# Substitutions in a minibinder against a DUF1018 domain-containing protein

The target is a DUF1018 domain-containing protein from Acetobacteraceae.

Target sequence: MRHSRQDQKRLLALVHIAKKDLALEDESYRSLLHRIAGQNSARGMTEKQLNDVLAEFKRLGWEKSPRKKRYVAANRASVRKIFVLWGSLRDHLACKGSRAGLRVFVERMTGVSDPNFLDDQKAQQVIEALKAMQKRKRA

Starting binder sequence: SSEADREEVRRLLARAKRLLAQIPNPDPKLVAELEESIPALERMEPPPVGGEEMFDEPDPAIMYLVVRLELALAQ

Folding the sequences together gives this model.
């Protein structure tokens, strides 16, 4: 056997570190787990499933290195800005600024089902669209 | 819980302490989390660290602390 119980536990630890580094809320984290591995909890995942989850975190910009964690935080600031802009429009939205409504908007604009899964380019695209909506509501 | 699980937690706790000693200016939050977790881990109880999924068991929690210390040391 090339794998040990410690390998699975180490991968589980990295998943939780990545969740924290990416500042994922529980809903988005569980949605990601479900999409990648068909489960809403990382407990009991195989090493293959945990590696698939970590690969997705790395695609989202996650880095293990402490030197690169500052870069990861900056990439997530664009996603946080999306949530702020959406909230500022709540009185002008039929959904009243709901997370479900935001996910529908983001998916229509980018094809991505959750704003926490946006790369920098798509996050900027969404930011620009929301700013344009904000300007139209000013009048 | 098996005696193998208890030995593993004790071994990982010793490793965590050794790793912390090698870090010249450790993050005070990481230091506090390890120090707060030691009594619970020594009793084989879940410590007050980690995410929801690690909250109820000592094995994943101590591994979480060890991995964080390893990453801090590796820079």
């Amino acid at each position: 056997m090339r794998h040990s119980r410690q390998d699975q536990k180490r991968l589980l630890a990295l998943v939780h570190i990545a969740k924290k580094d990416l500042a994922l809320e529980d809903e988005s984290y569980r949605s990601l787990l479900h999409r990648i591995a068909g489960q809403n909890s990382a407990r009991g995942m195989t090493e293959k499933q945990l590696n698939d989850v970590l690969a997705e975190f790395k695609r989202l910009g996650w880095e293990k290195s402490p030197r690169k964690k500052r870069y990861v935080a900056a990439n997530r600031a664009s996603v946080r800005k999306i949530f702020v802009l959406w909230g500022s429009l709540r009185d002008h939205l039929a959904c009243k600024g709901s997370r479900a409504g935001l996910r529908v908007f983001v998916e229509r604009m980018t094809g991505v089902s959750d704003p926490n899964f946006l790369d920098d380019q798509k996050a900027q695209q969404v930011i620009e669209a929301l700013k344009a909506m904000q300007k139209r509501k000013r009048a | 819980s098996s005696e193998a699980d208890r030995e593993e937690v004790r071994r990982l706790l010793a490793r965590a302490k050794r790793l912390l000693a090698q870090i010249p200016n450790p993050d005070p939050k990481l230091v506090a989390e390890l120090e707060e977790s030691i009594p619970a881990l020594e009793r084989m109880e879940p410590p007050p660290v980690g995410g929801e999924e690690m909250f109820d068991e000592p094995d994943p929690a101590i591994m979480y602390l060890v991995v964080r210390l390893e990453l801090a040391l590796a820079q």

All structures and effects on binding described here are computed, and none has been measured experimentally.

## Isoleucine in place of Glu52, histidine in place of Glu70, methionine in place of Gln75

One would expect this design to bind far more weakly than the starting binder. It has no reliable modelled pose. Originally, Glu70 on the binder's third helix forms a salt bridge with target Arg10, while loop residues Glu52 and Gln75 only graze the target. Losing that bridge is a plausible cause, although the substitutions cannot be separated.

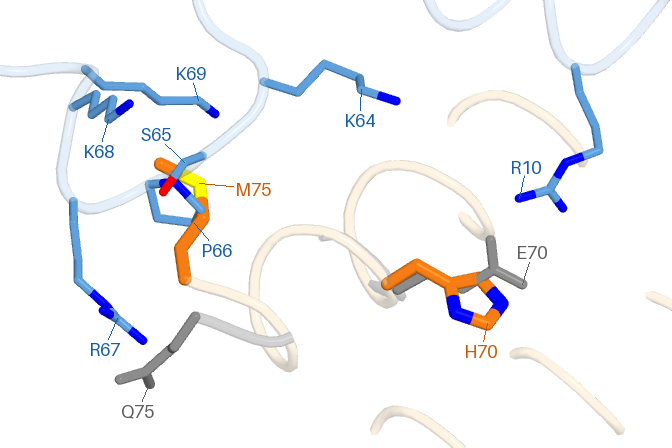
Methionine in place of Gln75 and histidine in place of Glu70, overlaid on the earlier pose near target Arg10, Pro66 and Arg67, with old side chains gray, new ones orange and target residues blue. Dashes in these pictures mark polar contacts in a single prediction; only those that persist from model to model count as bonds in the text.

## Arginine in place of Met54, glutamate in place of Asp59

This pair is predicted to leave the binder better able to bind the target. In the binder's loop, Met54 rests against target Ala13 and His16, whereas Arg54 makes a backbone hydrogen bond to target Arg43, and neighboring Phe55 settles against target His16. On the third helix, the longer Glu59 moves its salt bridge from target Lys9 to Arg5. Either change could explain the gain, and both are carried forward.

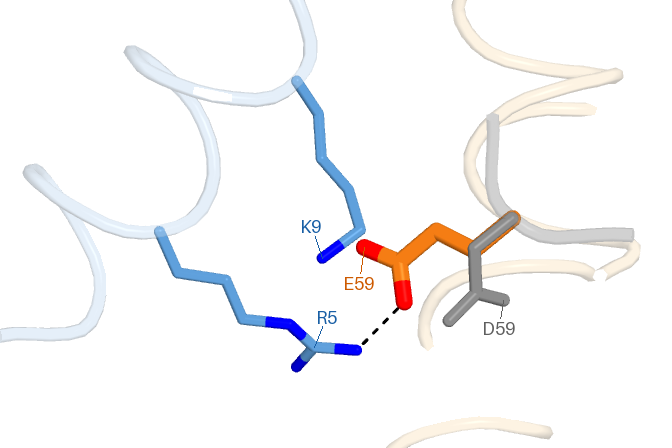
Glutamate in place of Asp59, with target Arg5 and Lys9.

## Asparagine in place of Val67, glutamine in place of Glu70

This variant is predicted to lose affinity relative to the best design so far. Val67, on the third helix, lies against target Arg10, Ala13, Leu14 and Ile17, but polar asparagine retains only Ile17. Neutral Gln70 gives up the salt bridge to target Arg10. Poorer nonpolar packing and lost charge pairing may both contribute.

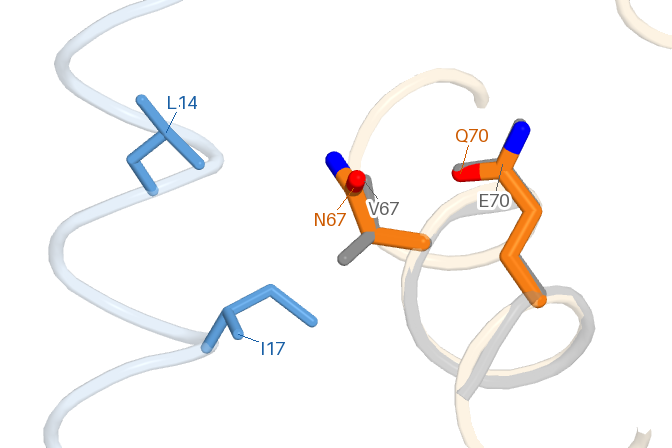
Asparagine in place of Val67 and glutamine in place of Glu70, with target Leu14 and Ile17.

## Valine in place of Pro39

One would expect the Val39 variant to bind more weakly than the best design so far. Neither residue at this position on the binder's second helix makes lasting contact with the target, so the contacts do not explain the result.

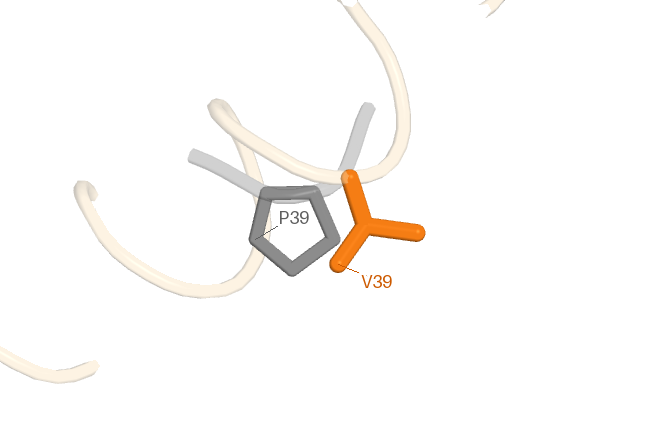
Valine in place of Pro39, with no target residue near enough to draw.

## Glutamate in place of Arg54, leucine in place of Arg68, glutamine in place of Glu70

In the model, these substitutions leave the binder far less able to bind. Glu54 gains hydrogen bonds to target Ser41 and the backbone of Ala42, and Leu68 keeps contact with target Ile17 while removing a positive charge near target Lys20. However, the binder loses both the salt bridge from position 70 to target Arg10 and the hydrogen bond from Glu53 to target Tyr29. These losses may outweigh the new contacts.

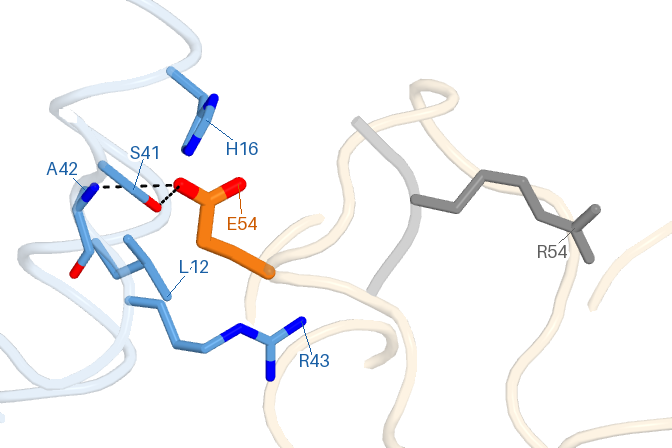
Glutamate in place of Arg54, with target Leu12, Ser41, Ala42 and Arg43.

## Alanine in place of Val49, aspartate in place of Met63

This design is expected to suffer a large loss of affinity. Its placement on the target is uncertain. Loop residue Val49 has no stable contact to lose, but Met63 on the third helix lies along target Lys9 and Arg10. Although aspartate complements their charge, it probably cannot cover their hydrocarbon stems as methionine does.

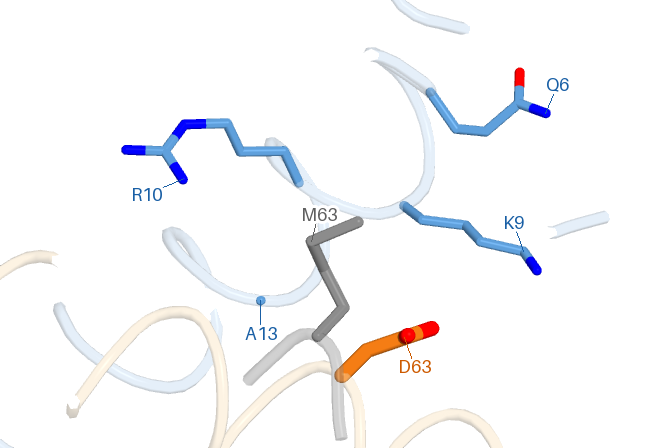
Aspartate in place of Met63, with target Gln6, Lys9, Arg10 and Ala13.

## Leucine in place of Arg11, glutamine in place of Glu59, histidine in place of Tyr64

One would expect much weaker binding from this variant than from the best design so far. No dependable pose emerges. Binder Arg11 only brushes target Gln6, whereas Glu59 pairs with target Arg5 and Tyr64 covers target Ala13, His16 and Ile17. Neutralizing the acid and shrinking the aromatic ring are therefore the likelier causes.

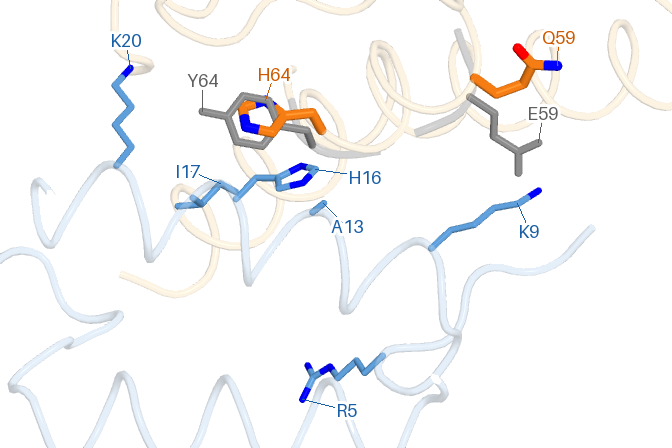
Histidine in place of Tyr64 and glutamine in place of Glu59, with target Arg5, Lys9, Ala13, His16 and Ile17.

## Arginine in place of Glu8, leucine in place of Phe55, aspartate in place of Glu70

This combination is predicted to leave the binder much less able to bind. The complex cannot be modelled with confidence, but each original residue has a partner: Glu8 on the first helix hydrogen-bonds to target Gln6, Phe55 covers target Leu12 and His16, and Glu70 pairs with target Arg10. Reversing a charge beside a basic surface, removing a ring and shortening an acid could each be costly.

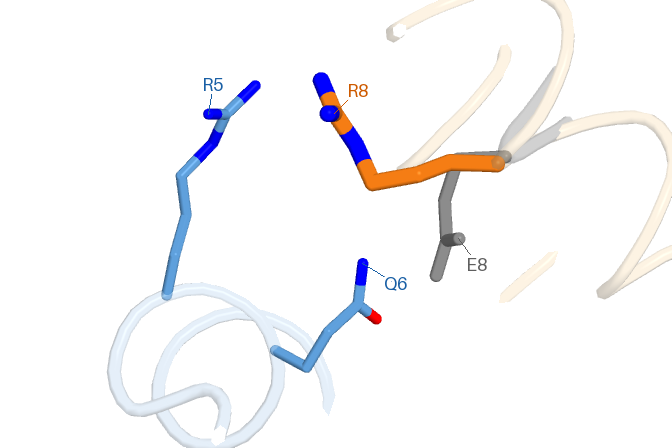
Arginine in place of Glu8, with target Arg5 and Gln6.

## Glutamate in place of Asp56, alanine in place of Val67

The computed affinity of this variant falls sharply. Glu56 preserves the loop's salt bridge to target Arg43, but Ala67 touches only target Ile17, leaving most of valine's patch uncovered. The binder shifts, and its Glu53 loses the hydrogen bond to target Tyr29. The smaller side chain at position 67 seems the likelier cause.

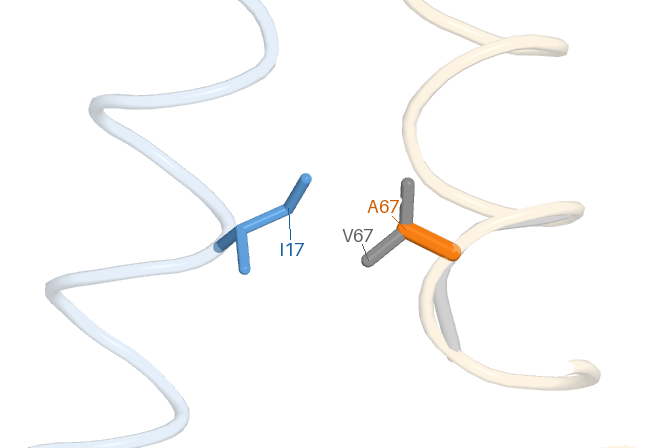
Alanine in place of Val67, with target Ile17.

## Aspartate in place of Asn25, alanine in place of Val67, arginine in place of Leu71

One would expect this design to bind more weakly than the best design so far. Loop position 25 makes no lasting contact, and Ala67 again reaches only target Ile17 in a shifted pose. Where Leu71 on the third helix leans on target Lys64, arginine hydrogen-bonds to that residue's backbone and forms a salt bridge with target Asp21. These additions may partly offset the lost packing.

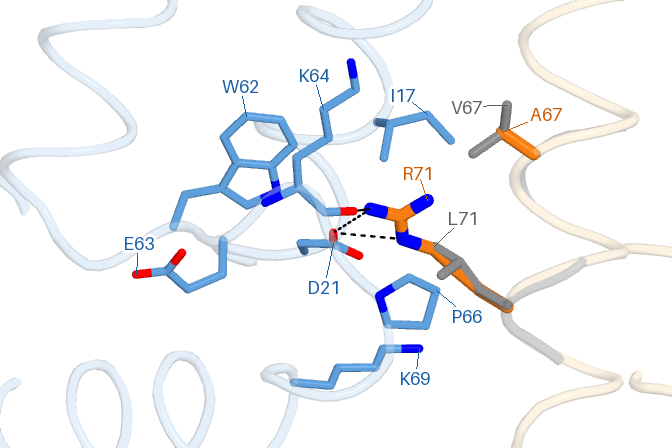
Arginine in place of Leu71 and alanine in place of Val67, with target Ile17, Asp21 and Lys64.

## Tyrosine in place of both Asp56 and Glu59

The two tyrosines are predicted to leave the binder less able to bind. Tyr56 touches target Arg43 and Tyr59 touches target Lys9, but the salt bridges to target Arg43 and Arg5 disappear. Aromatic bulk appears to be a poor exchange for negative charge beside these basic residues.

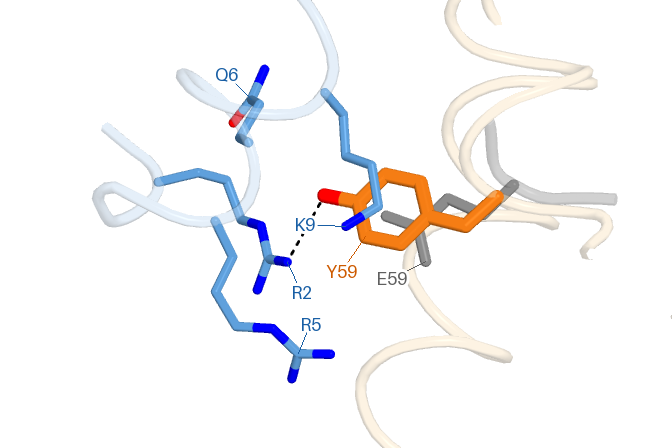
Tyrosine in place of Glu59, with target Arg2, Arg5, Gln6 and Lys9.

## Asparagine in place of Glu52, alanine in place of Val67

This variant is expected to lose a great deal of affinity. Asn52 turns a like-charge encounter with target Asp26 into a hydrogen bond, which looks favorable. Yet Ala67 again keeps only target Ile17, and binder Glu70 loses its bridge to target Arg10. Every design with Ala67 fares worse whatever accompanies it, suggesting that valine's bulk matters.

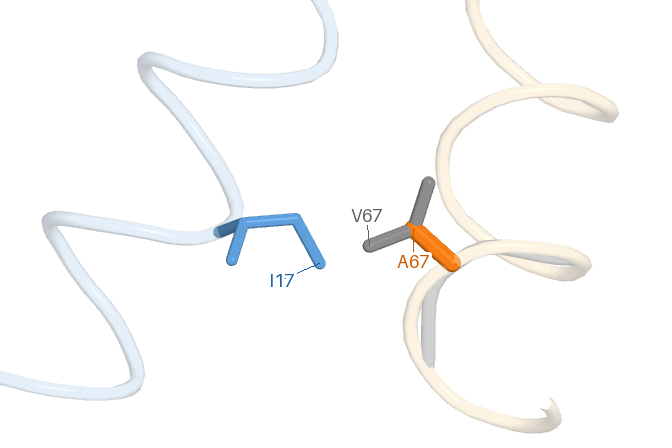
Alanine in place of Val67, beside target Ile17.

## Aspartate in place of Pro60

One would expect the Asp60 variant to bind more tightly than the best design so far. Near the start of the third helix, proline simply rests against target Lys9. Aspartate forms a salt bridge with that lysine and also touches target Leu12, so better charge pairing probably underlies the gain. This substitution is carried forward.

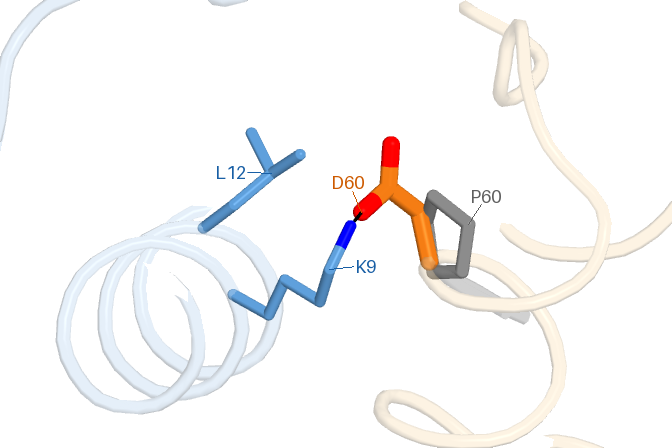
Aspartate in place of Pro60, with target Lys9 and Leu12.

## Glutamate in place of Asp60, lysine in place of Arg68, arginine in place of Leu71

In the model, this set leaves the binder better able to bind. Glu60 keeps contact with target Leu12 but gives up the bridge to target Lys9, which now pairs with binder Glu8. Lys68, like the arginine it replaces, touches target Ile17 near Lys20.

Arg71 changes most. It pairs with target Asp21, lies against target Ile17 and Pro66, and hydrogen-bonds to the target backbone at Glu63 and Lys64. Its long stem and charged tip plausibly supply the gain, though no design isolates it. All three substitutions are carried forward.

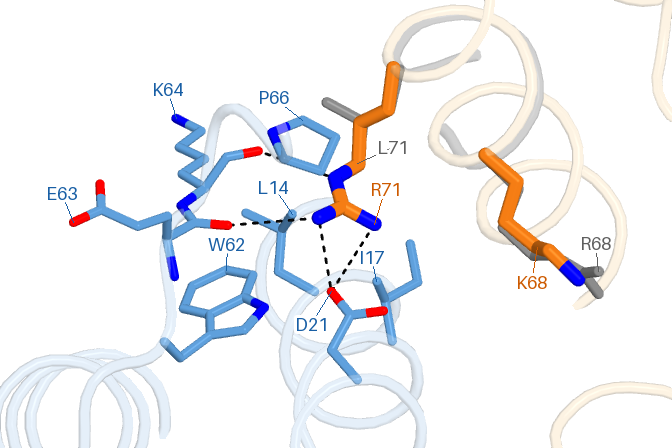
Arginine in place of Leu71 and lysine in place of Arg68, with target Ile17, Asp21, Glu63, Lys64 and Pro66.

## Histidine in place of Phe55, tyrosine in place of Arg71

This design is predicted to lose much of the affinity of the best design so far. It yields no trustworthy pose. Histidine offers a smaller, more polar ring to target Leu12 and His16, and tyrosine cannot form arginine's salt bridge with target Asp21, so two separate anchors may weaken together.

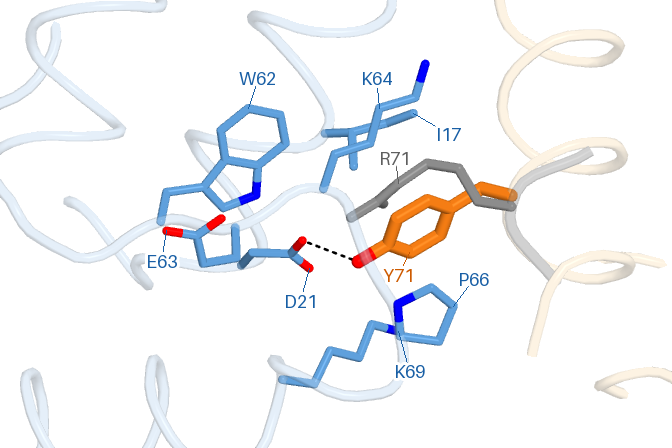
Tyrosine in place of Arg71, with target Ile17, Asp21, Glu63 and Lys64.

## Alanine in place of Glu7, serine in place of Glu45, glutamate in place of Lys68

One would expect this variant to bind about as tightly as the best design so far. Binder positions 7 and 45 have no persistent target contacts. Glu68 stays against target Ile17 and replaces the like-charge approach to target Lys20 with a salt bridge. The contacts do not explain why this brings no net benefit, and the substitutions are not retained.

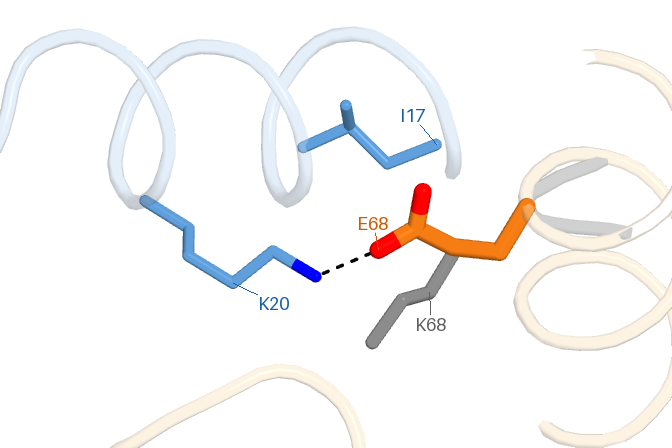
Glutamate in place of Lys68, with target Ile17 and Lys20.

## Asparagine in place of Phe55, phenylalanine in place of Val67

This pair is expected to leave the binder far less able to bind. Its position on the target is unresolved. Asparagine removes the ring that covers target Leu12 and His16, while phenylalanine may be too large for valine's place against target Ala13, Leu14 and Ile17. Either could account for the loss.

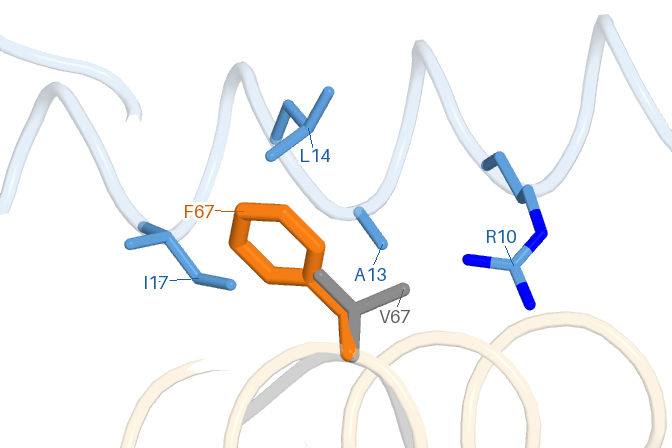
Phenylalanine in place of Val67, overlaid on the earlier pose with target Arg10, Ala13, Leu14 and Ile17.

## Glutamine in place of Glu59, arginine in place of Lys68, tyrosine in place of Arg71

This variant is predicted to lose affinity. Gln59 and Arg68 keep their predecessors' contacts. Tyr71 lies against target Leu14, Ile17 and Lys64 but lacks arginine's salt bridge and hydrogen bonds, which probably explains the decline. Because Tyr71 permits a defined pose here, the larger loss when it accompanies His55 may owe something to the removal of Phe55.

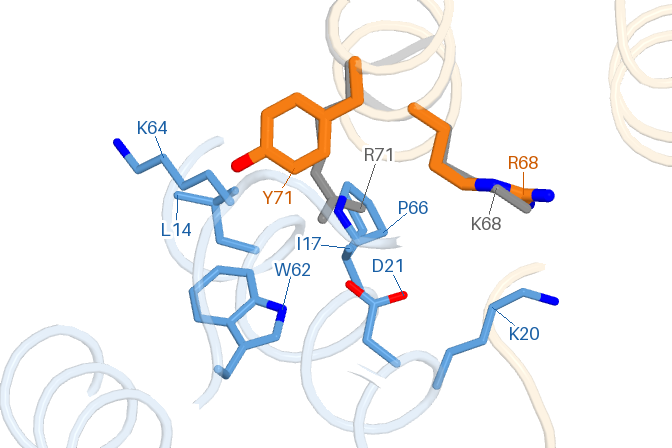
Tyrosine in place of Arg71 and arginine in place of Lys68, with target Leu14, Ile17, Lys20, Asp21 and Lys64.

## The best design and what the target favors

The best design overall carries arginine in place of Met54, glutamate in place of both Asp59 and Pro60, lysine in place of Arg68 and arginine in place of Leu71. It is predicted to bind far better than the starting binder, and its interface is modelled with confidence.

Final binder sequence: SSEADREEVRRLLARAKRLLAQIPNPDPKLVAELEESIPALERMEPPPVGGEERFDEPEEAIMYLVVKLERALAQ

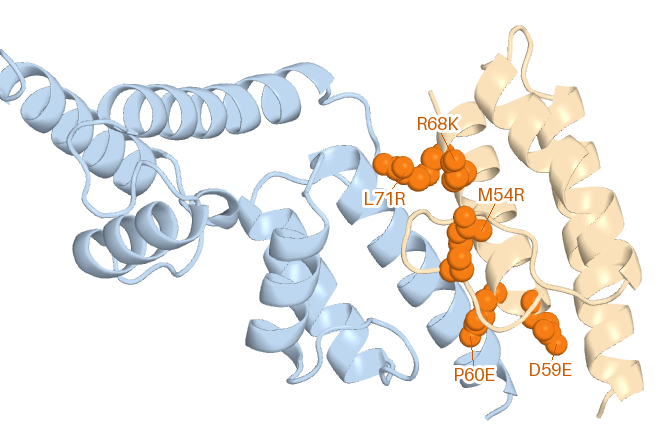
The whole final complex, with the target pale blue, the binder pale orange and side chains that differ from the start as orange spheres.

The predictions favor a binder whose third helix covers the target's nonpolar patch at Ala13, Leu14 and Ile17, using a compact, branched valine at position 67 and an aromatic tyrosine at 64. Beside these, a long nonpolar Met63 lies along target Lys9 and Arg10. In the preceding binder loop, Phe55 covers target Leu12 and His16, while Glu53 hydrogen-bonds to target Tyr29 and Ser41.

Around this core, the predictions favor complementary charges: acids at binder positions 8, 59 and 60 near target Lys9, at 56 for target Arg43 and at 70 for target Arg10, with arginine at 71 for target Asp21 and the nearby backbone. Binder position 68 appears to tolerate either charge.

The predictions disfavor valine in place of Pro39. They also disfavor designs that make binder position 67 smaller, much larger or polar, replace Phe55, Met63 or Tyr64 with smaller residues, neutralize or shorten Glu70, or exchange salt bridges for tyrosine packing, although these lessons are inferred from substitutions made in combination.